Fitting a helical minibinder to a heavy metal-associated domain protein

A protein surface made largely of prolines and aliphatic side chains offers few hydrogen-bonding groups, so a binder has to cover its nonpolar contours while accommodating the polar residues among them. That is the problem at this site on a heavy metal-associated domain-containing protein from Vibrio cholerae.

The target sequence, which may be one domain of the protein, is: RADITFTNTPHPIVAVSSIESSGYKVPEEITELAIEEMTCASCVGRVEKALAQVPGVLEATVNLATERARVRHLSGVVSITDLEVAV

The starting binder, 93 residues long, is: HNPKKEREIKEAKEKIIIMILRFATFAWINLKKIKSKKTRRMLENEANNFIASSIKKFKKAAKKETKSALEKTYALLSKKAERLEARIAKAAQ

Predicted starting complex, target first:
């Protein structure tokens, strides 16, 4: 049965929603990265965007003062290497 | 009450969920690369059907609350996922 009536490419967020609506918690992890050579505020947005574009990332926040990025992502889908390459 | 058994069942459930989500992520990335519209729609339908079916099978096994049922379900679904992933990857070349 198709709940979705329009053109649909599979999307991990839709799968997450279906699993959570069934009463099961999706495994998430938080990974922190040290961002080297972050010296300006304009770099924060660029790094956040690059991390958020990695498939499986749910949220990415960069703190300029600590020079660290905090990434919330699906467990087992995203590796720290995937995040490091994107930055 | 057995904390070790509860942890093993929880981990077995999470393993299936992670595998389904890895498949969905893989499909989302790679189906876009398929140039033939007919082939892409066919594989999109198969991927969506696999995801929906896998969630149903997961729910059925999870209600049994046994490591054995969950491991059998994982083995079945992971093999099907690998085969469909290979077809998608080849079409995306």

The structures here are modeled, so every effect on binding is a prediction, not a measurement.

The binder's first helix runs from target P27 across A15, V16 and I19 to the region of P12 and P55. Its second helix reaches from the target's N8 to P10 loop to target S22 and Y24. Each step edits the working design, meaning the best one so far, and every edit is to the binder.

Step 1. Following T25->L and L31->W, the target is predicted to be bound worse than by the starting design. Both positions are on the first helix, where T25 rests against target P55 and V77, and L31 against target T9 and P10. The variant cannot be placed reliably, so its contacts are unknown. Both replacements are larger, which suggests crowding, but either could be responsible. The edits are dropped.

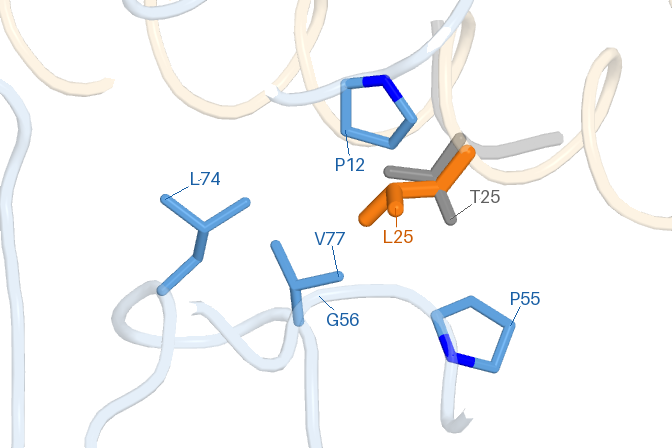
Binder T25->L near target P12, P55 and V77, with the old side chain gray, the new one orange and target residues blue. Throughout, dashed lines are the polar contacts of just the one model drawn; the discussion ignores those that don't recur across predictions.

Step 2. With T25->V and N48->L, the modeled association seems to hold. V25 keeps target P55 and V77 and adds P12, which binder A24 stops touching. On the second helix, L48 lies against target N8 and P10 but lacks the asparagine's hydrogen bond to the N8 backbone. A gain may be cancelling a loss, or both edits may matter little. Neither is kept.

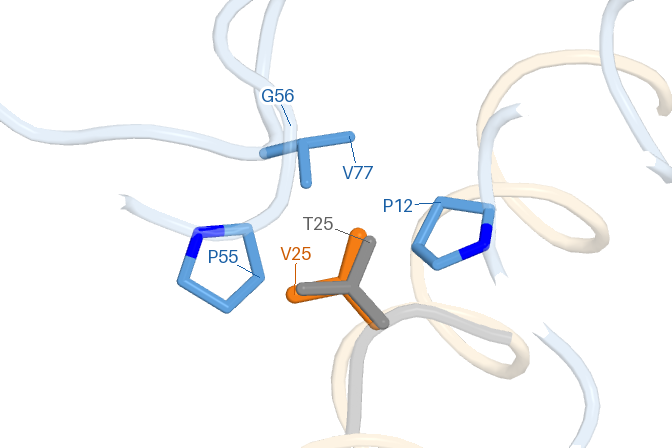
Binder T25->V beside target P12, P55, G56 and V77.

Step 3. What happens to predicted binding with I17->V and I51->M is that it goes down. I17, on the first helix, meets target I19, V26 and P27, while I51, on the second, meets target P10. No dependable arrangement emerges for the variant. Valine may fall short of its patch, or flexible methionine may sit less well on the proline. The starting design stays.

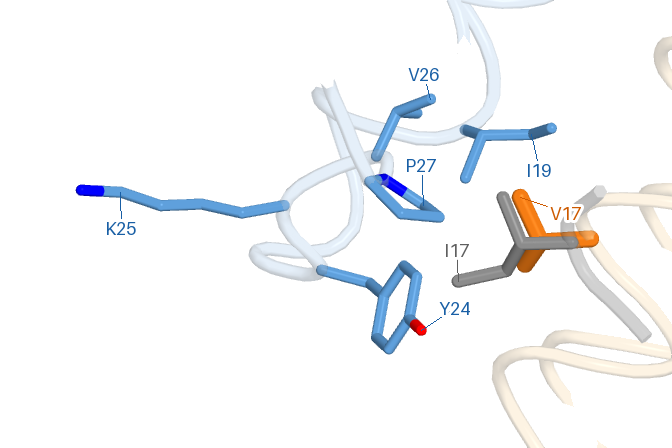
Binder I17->V with target I19 and Y24 through P27.

Step 4. Following I17->M and I18->T, the target is expected to be bound better than by the working design. M17 retains target I19, V26 and P27 and also reaches K25. Its neighbor, now the smaller and more polar T18, exchanges target P27 and S75 for G76. A long, unbranched methionine plausibly follows this loop more closely, though the credit belongs to the pair. Both edits are carried forward.

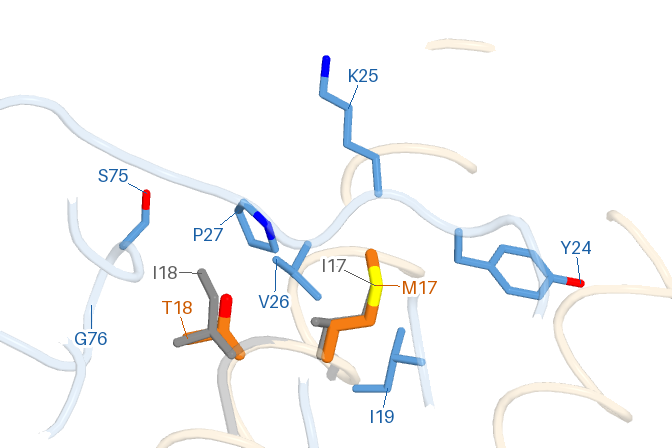
Binder I17->M and I18->T among target I19, K25, V26, P27, S75 and G76.

Step 5. With T25->V, the computed association seems to improve. In this background, threonine and valine both touch target P12, P55 and V77. Elsewhere, binder W28 picks up target T9, and binder R22 eases away from target G76 and V77. Valine has nearly threonine's shape, with a methyl replacing the hydroxyl, so it probably suits these nonpolar neighbors without needing more room. In step 2, N48->L or the different background may have hidden this benefit. V25 is kept.

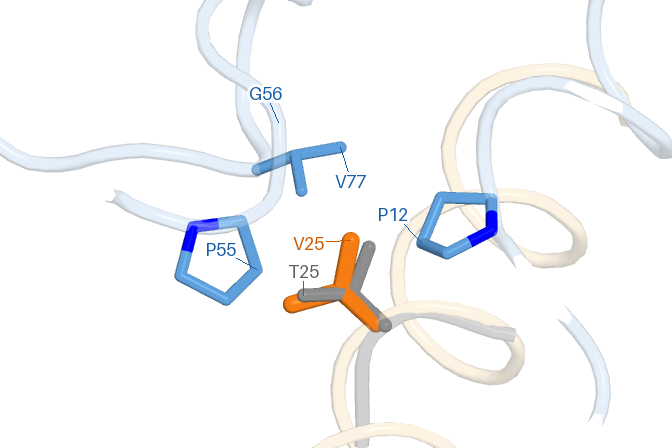
Binder T25->V facing target P12, P55, G56 and V77.

Step 6. With M17->E and I55->V, predicted binding goes down sharply. M17 lies across target I19, K25, V26 and P27, and I55 approaches the same I19 from the second helix. The variant has no trustworthy placement. Burying a carboxylate on this mostly nonpolar patch is likely costly, even with a lysine nearby, and the shorter valine may add to the loss. Both edits are discarded.

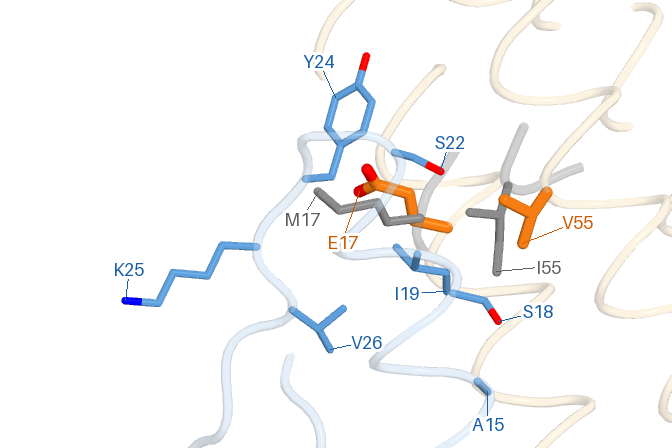
Binder M17->E and I55->V around target I19, S22, K25 and V26.

Step 7. Following A24->V and W28->Y, the target is predicted to be bound better than by the working design. On the first helix, A24 touches only target P12, whereas V24 also reaches H11 and A15. Y28 keeps the tryptophan's contacts with target H11, P12 and P55 but gives up T9 and P10. Valine may fill spare space while the smaller ring fits alongside it, although their contributions cannot be separated. Both join the working design.

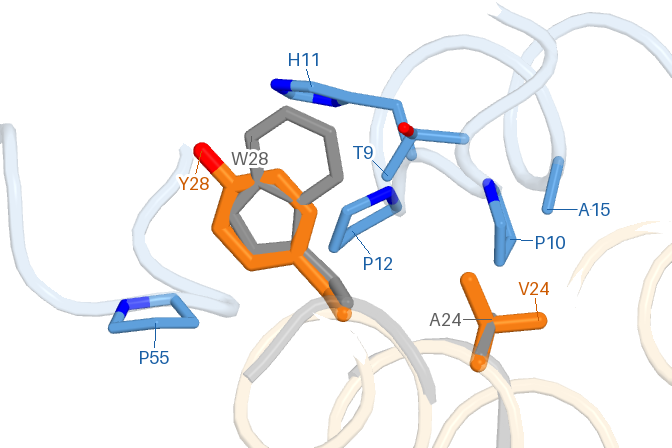
Binder A24->V and W28->Y with target T9 through P12, A15 and P55.

Step 8. With E14->R and F58->T, the modeled association seems to deteriorate badly. E14, on the first helix, leans on target P27, and F58, on the second, on target Y24. Where the variant sits is uncertain. Threonine may be too small and polar to cover the tyrosine ring, but the charge reversal at position 14 could also matter. Neither edit survives.

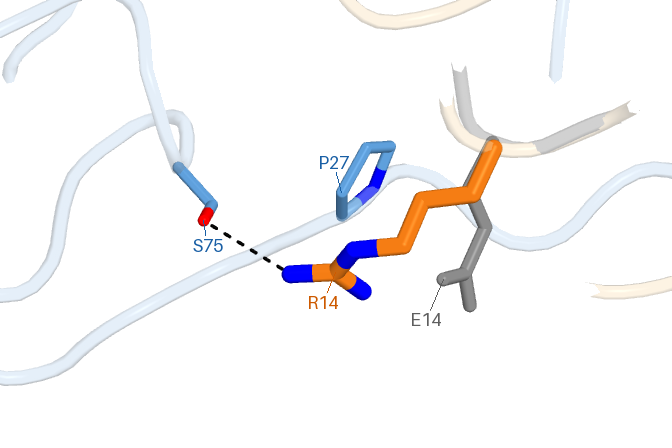
Binder E14->R near target P27 and S75.

Step 9. What happens to computed binding with K67->R is that it stays put. This position is on the third helix, and neither side chain makes lasting contact with the target. An exchange of positive residues away from the interface would be expected to do little. K67 remains.

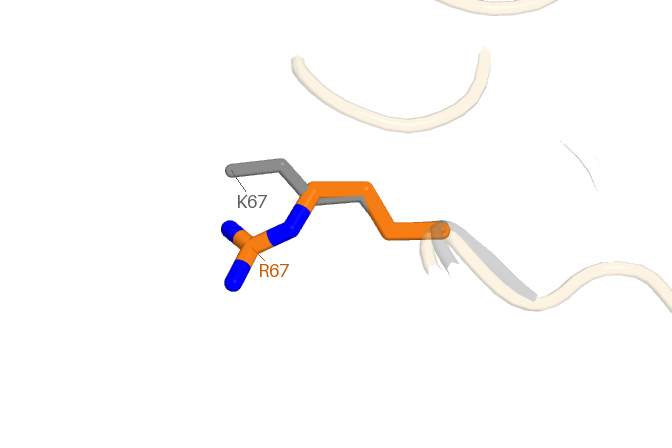
Binder K67->R, with no target residue close enough to draw.

Step 10. Following L21->W, the target is expected to be bound far worse than by the working design. L21 projects from the first helix into the middle of the site, among target A15, V16, I19, V26 and L74. With tryptophan there, no convincing complex emerges. This single edit accounts for the loss, most likely because the rigid indole is too large for a space that accommodates leucine. L21 stays.

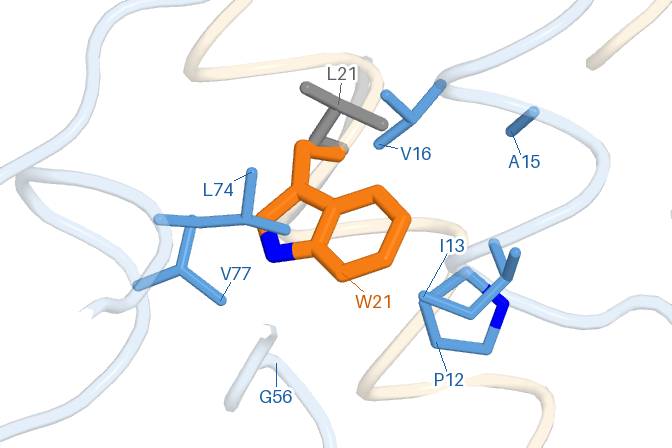
Binder L21->W, laid onto the earlier design's pose, among target A15, V16, L74 and V77.

Step 11. With K15->R and F58->L, the predicted association seems to hold. Position 15, on the first helix, has no persistent target contact either way. L58 still meets target Y24, which binder M17 and K59 now touch too, while K59 loses a hydrogen bond to target S22. An aromatic ring thus appears optional at position 58 when another sizeable nonpolar group replaces it. The working design is unchanged.

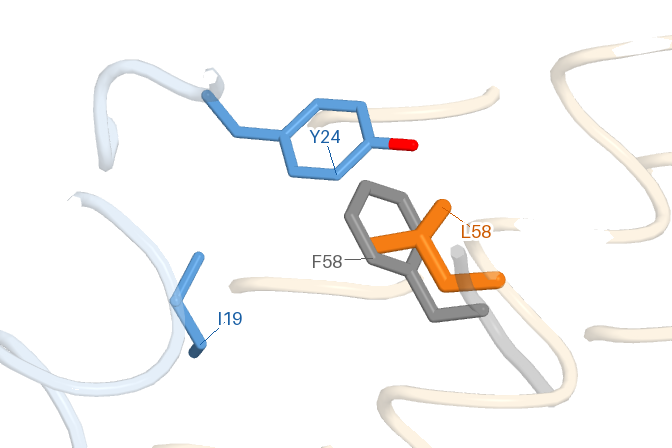
Binder F58->L beside target I19 and Y24.

Step 12. With E14->Q and Q93->N, modeled binding stays put. Q14 rests on target P27 as the glutamate does, and position 93, at the binder's tail, has no steady partner on the target before or after. The negative charge at position 14 therefore looks dispensable. Neither edit is adopted.

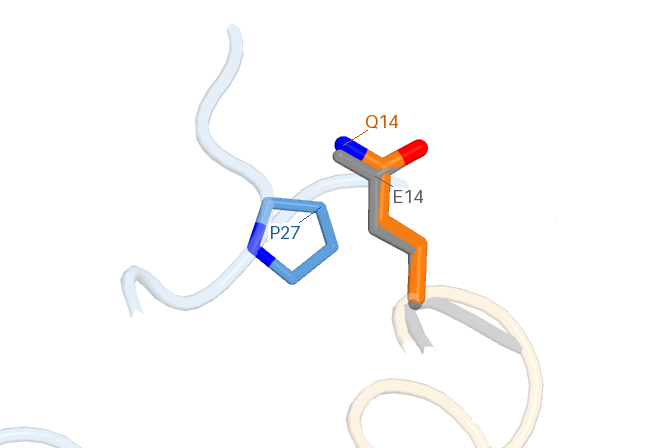
Binder E14->Q next to target P27.

Step 13. Following L21->A and I51->N, the target is predicted to be bound far worse than by the working design. A21 loses the leucine's contacts with target A15, V16 and I19 and only grazes V26, L74 and V77. N51 scarcely reaches target P10, on which I51 rests. Binder L31 also leaves P10 and joins binder Y28 on target T9, and binder T18 loses target G76. Stripping nonpolar bulk from both helices probably explains the drop, in unknown shares. The edits are rejected.

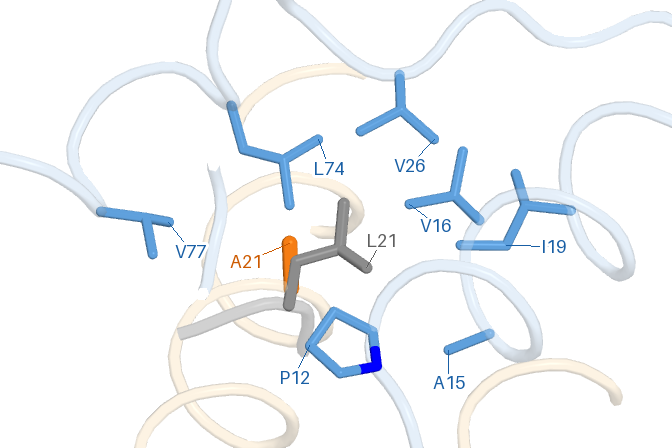
Binder L21->A among target A15, V16, I19, V26 and L74.

Step 14. With T18->H and K59->Q, the computed association seems to deteriorate greatly. Yet H18 keeps the contact with target G76 and adds a hydrogen bond to the backbone of target S75. On the second helix, Q59 touches and hydrogen-bonds to target S22, as the lysine does. The contacts do not explain this result, a reminder that an extra hydrogen bond need not make a better design. T18 and K59 remain.

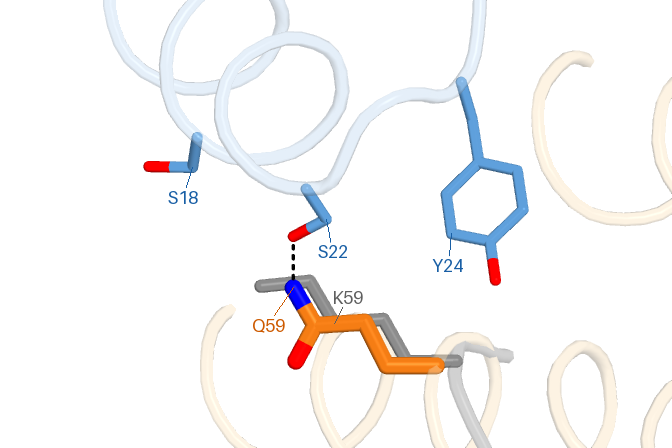
Binder K59->Q near target S18, S22 and Y24.

Step 15. What happens to predicted binding with V24->I and N48->G is that it falls steeply. Although larger than valine, I24 keeps only target P12 and loses H11 and A15. G48 gives up the hydrogen bond to the target's N8 backbone and the contact with P10, merely brushing target F6 and N8. Binder L31 also loses target P10, and binder E44 its hydrogen bond to target T9. Isoleucine may fit poorly, and glycine may loosen the second helix. Both edits are set aside.

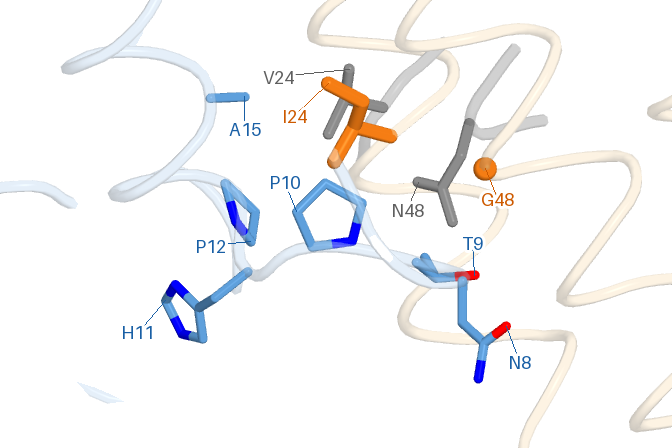
Binder V24->I and N48->G along target N8 through P12 and A15.

Step 16. Following R22->W and V25->L, the target is expected to be bound much worse than by the working design. On the first helix, R22 only skims target G76 and V77, while V25 nestles against target P12, P55 and V77. The variant's position is too uncertain to assign contacts. Leucine at 25 also accompanies the loss in step 1, which suggests limited room, but each time it arrives with a new tryptophan. Neither edit is kept.

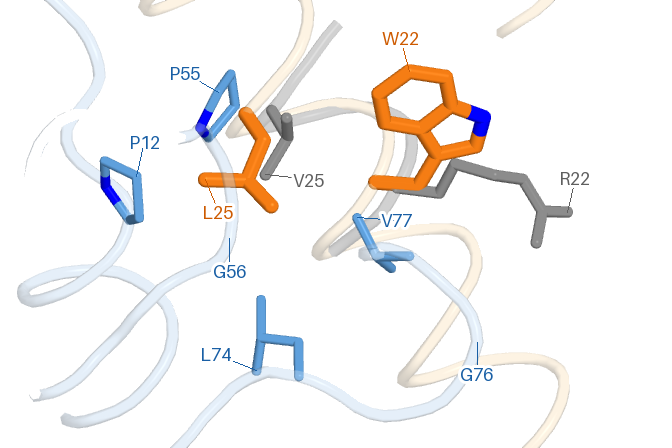
Binder R22->W and V25->L with target P12, P55, G76 and V77.

Step 17. With E14->Q and K15->R, the modeled association seems to hold. Q14 preserves the contact with target P27, and R15, like the lysine, finds no steady partner. Binder R22 settles back onto target G76 and V77 without evident benefit. As in steps 11 and 12, these positions appear to tolerate similar polar residues. The working design stands.

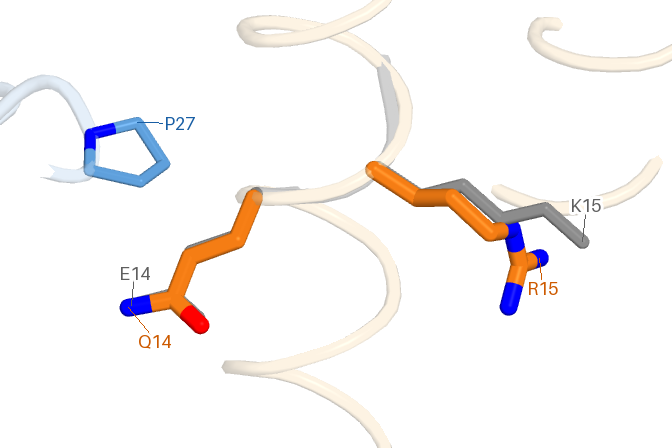
Binder E14->Q and K15->R with target P27.

Step 18. With E65->G, predicted binding stays put. The residue lies in a binder loop and makes no lasting target contact in either form. Any flexibility that glycine adds there apparently has little effect on the interface. E65 is retained.

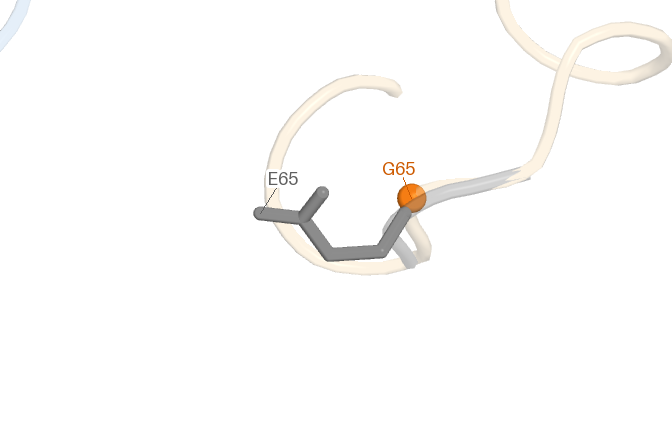
Binder E65->G, with no target residue near enough to show.

The best design overall is the one from step 7, carrying I17->M, I18->T, A24->V, T25->V and W28->Y. It is predicted to bind far better than the start, and its interface is modeled with confidence.

Its sequence is: HNPKKEREIKEAKEKIMTMILRFVVFAYINLKKIKSKKTRRMLENEANNFIASSIKKFKKAAKKETKSALEKTYALLSKKAERLEARIAKAAQ

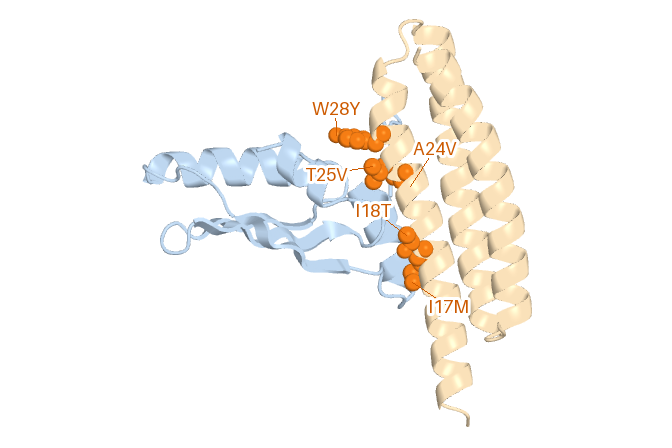
The whole final complex, with the target pale blue, the binder pale orange and side chains that differ from the start as orange spheres.

For this target, the predictions favor a first helix with a closely sized, mostly nonpolar face. Binder L21 occupies the center, against target A15, V16, I19, V26 and L74, and valine at binder position 25 suits target P12, P55 and V77 better than threonine does. Single edits support both choices. Flexible M17 with small T18, and compact V24 with aromatic Y28, are favored as pairs.

On the second helix, the favored design keeps nonpolar I51 on target P10, I55 on target I19, and F58 on target Y24, where leucine also seems to serve. Binder E44, N48 and K59 supply hydrogen bonds to target T9, the N8 backbone and S22, respectively, though their separate value is untested.

The predictions argue most directly against tryptophan at binder position 21. From paired edits, they also caution against extra bulk around 24 and 25, a shortened or charged residue at 17, small or polar replacements at 21, 51 and 58, glycine at 48, and H18 together with Q59. They favor side chains that fill the target's nonpolar surface without crowding it.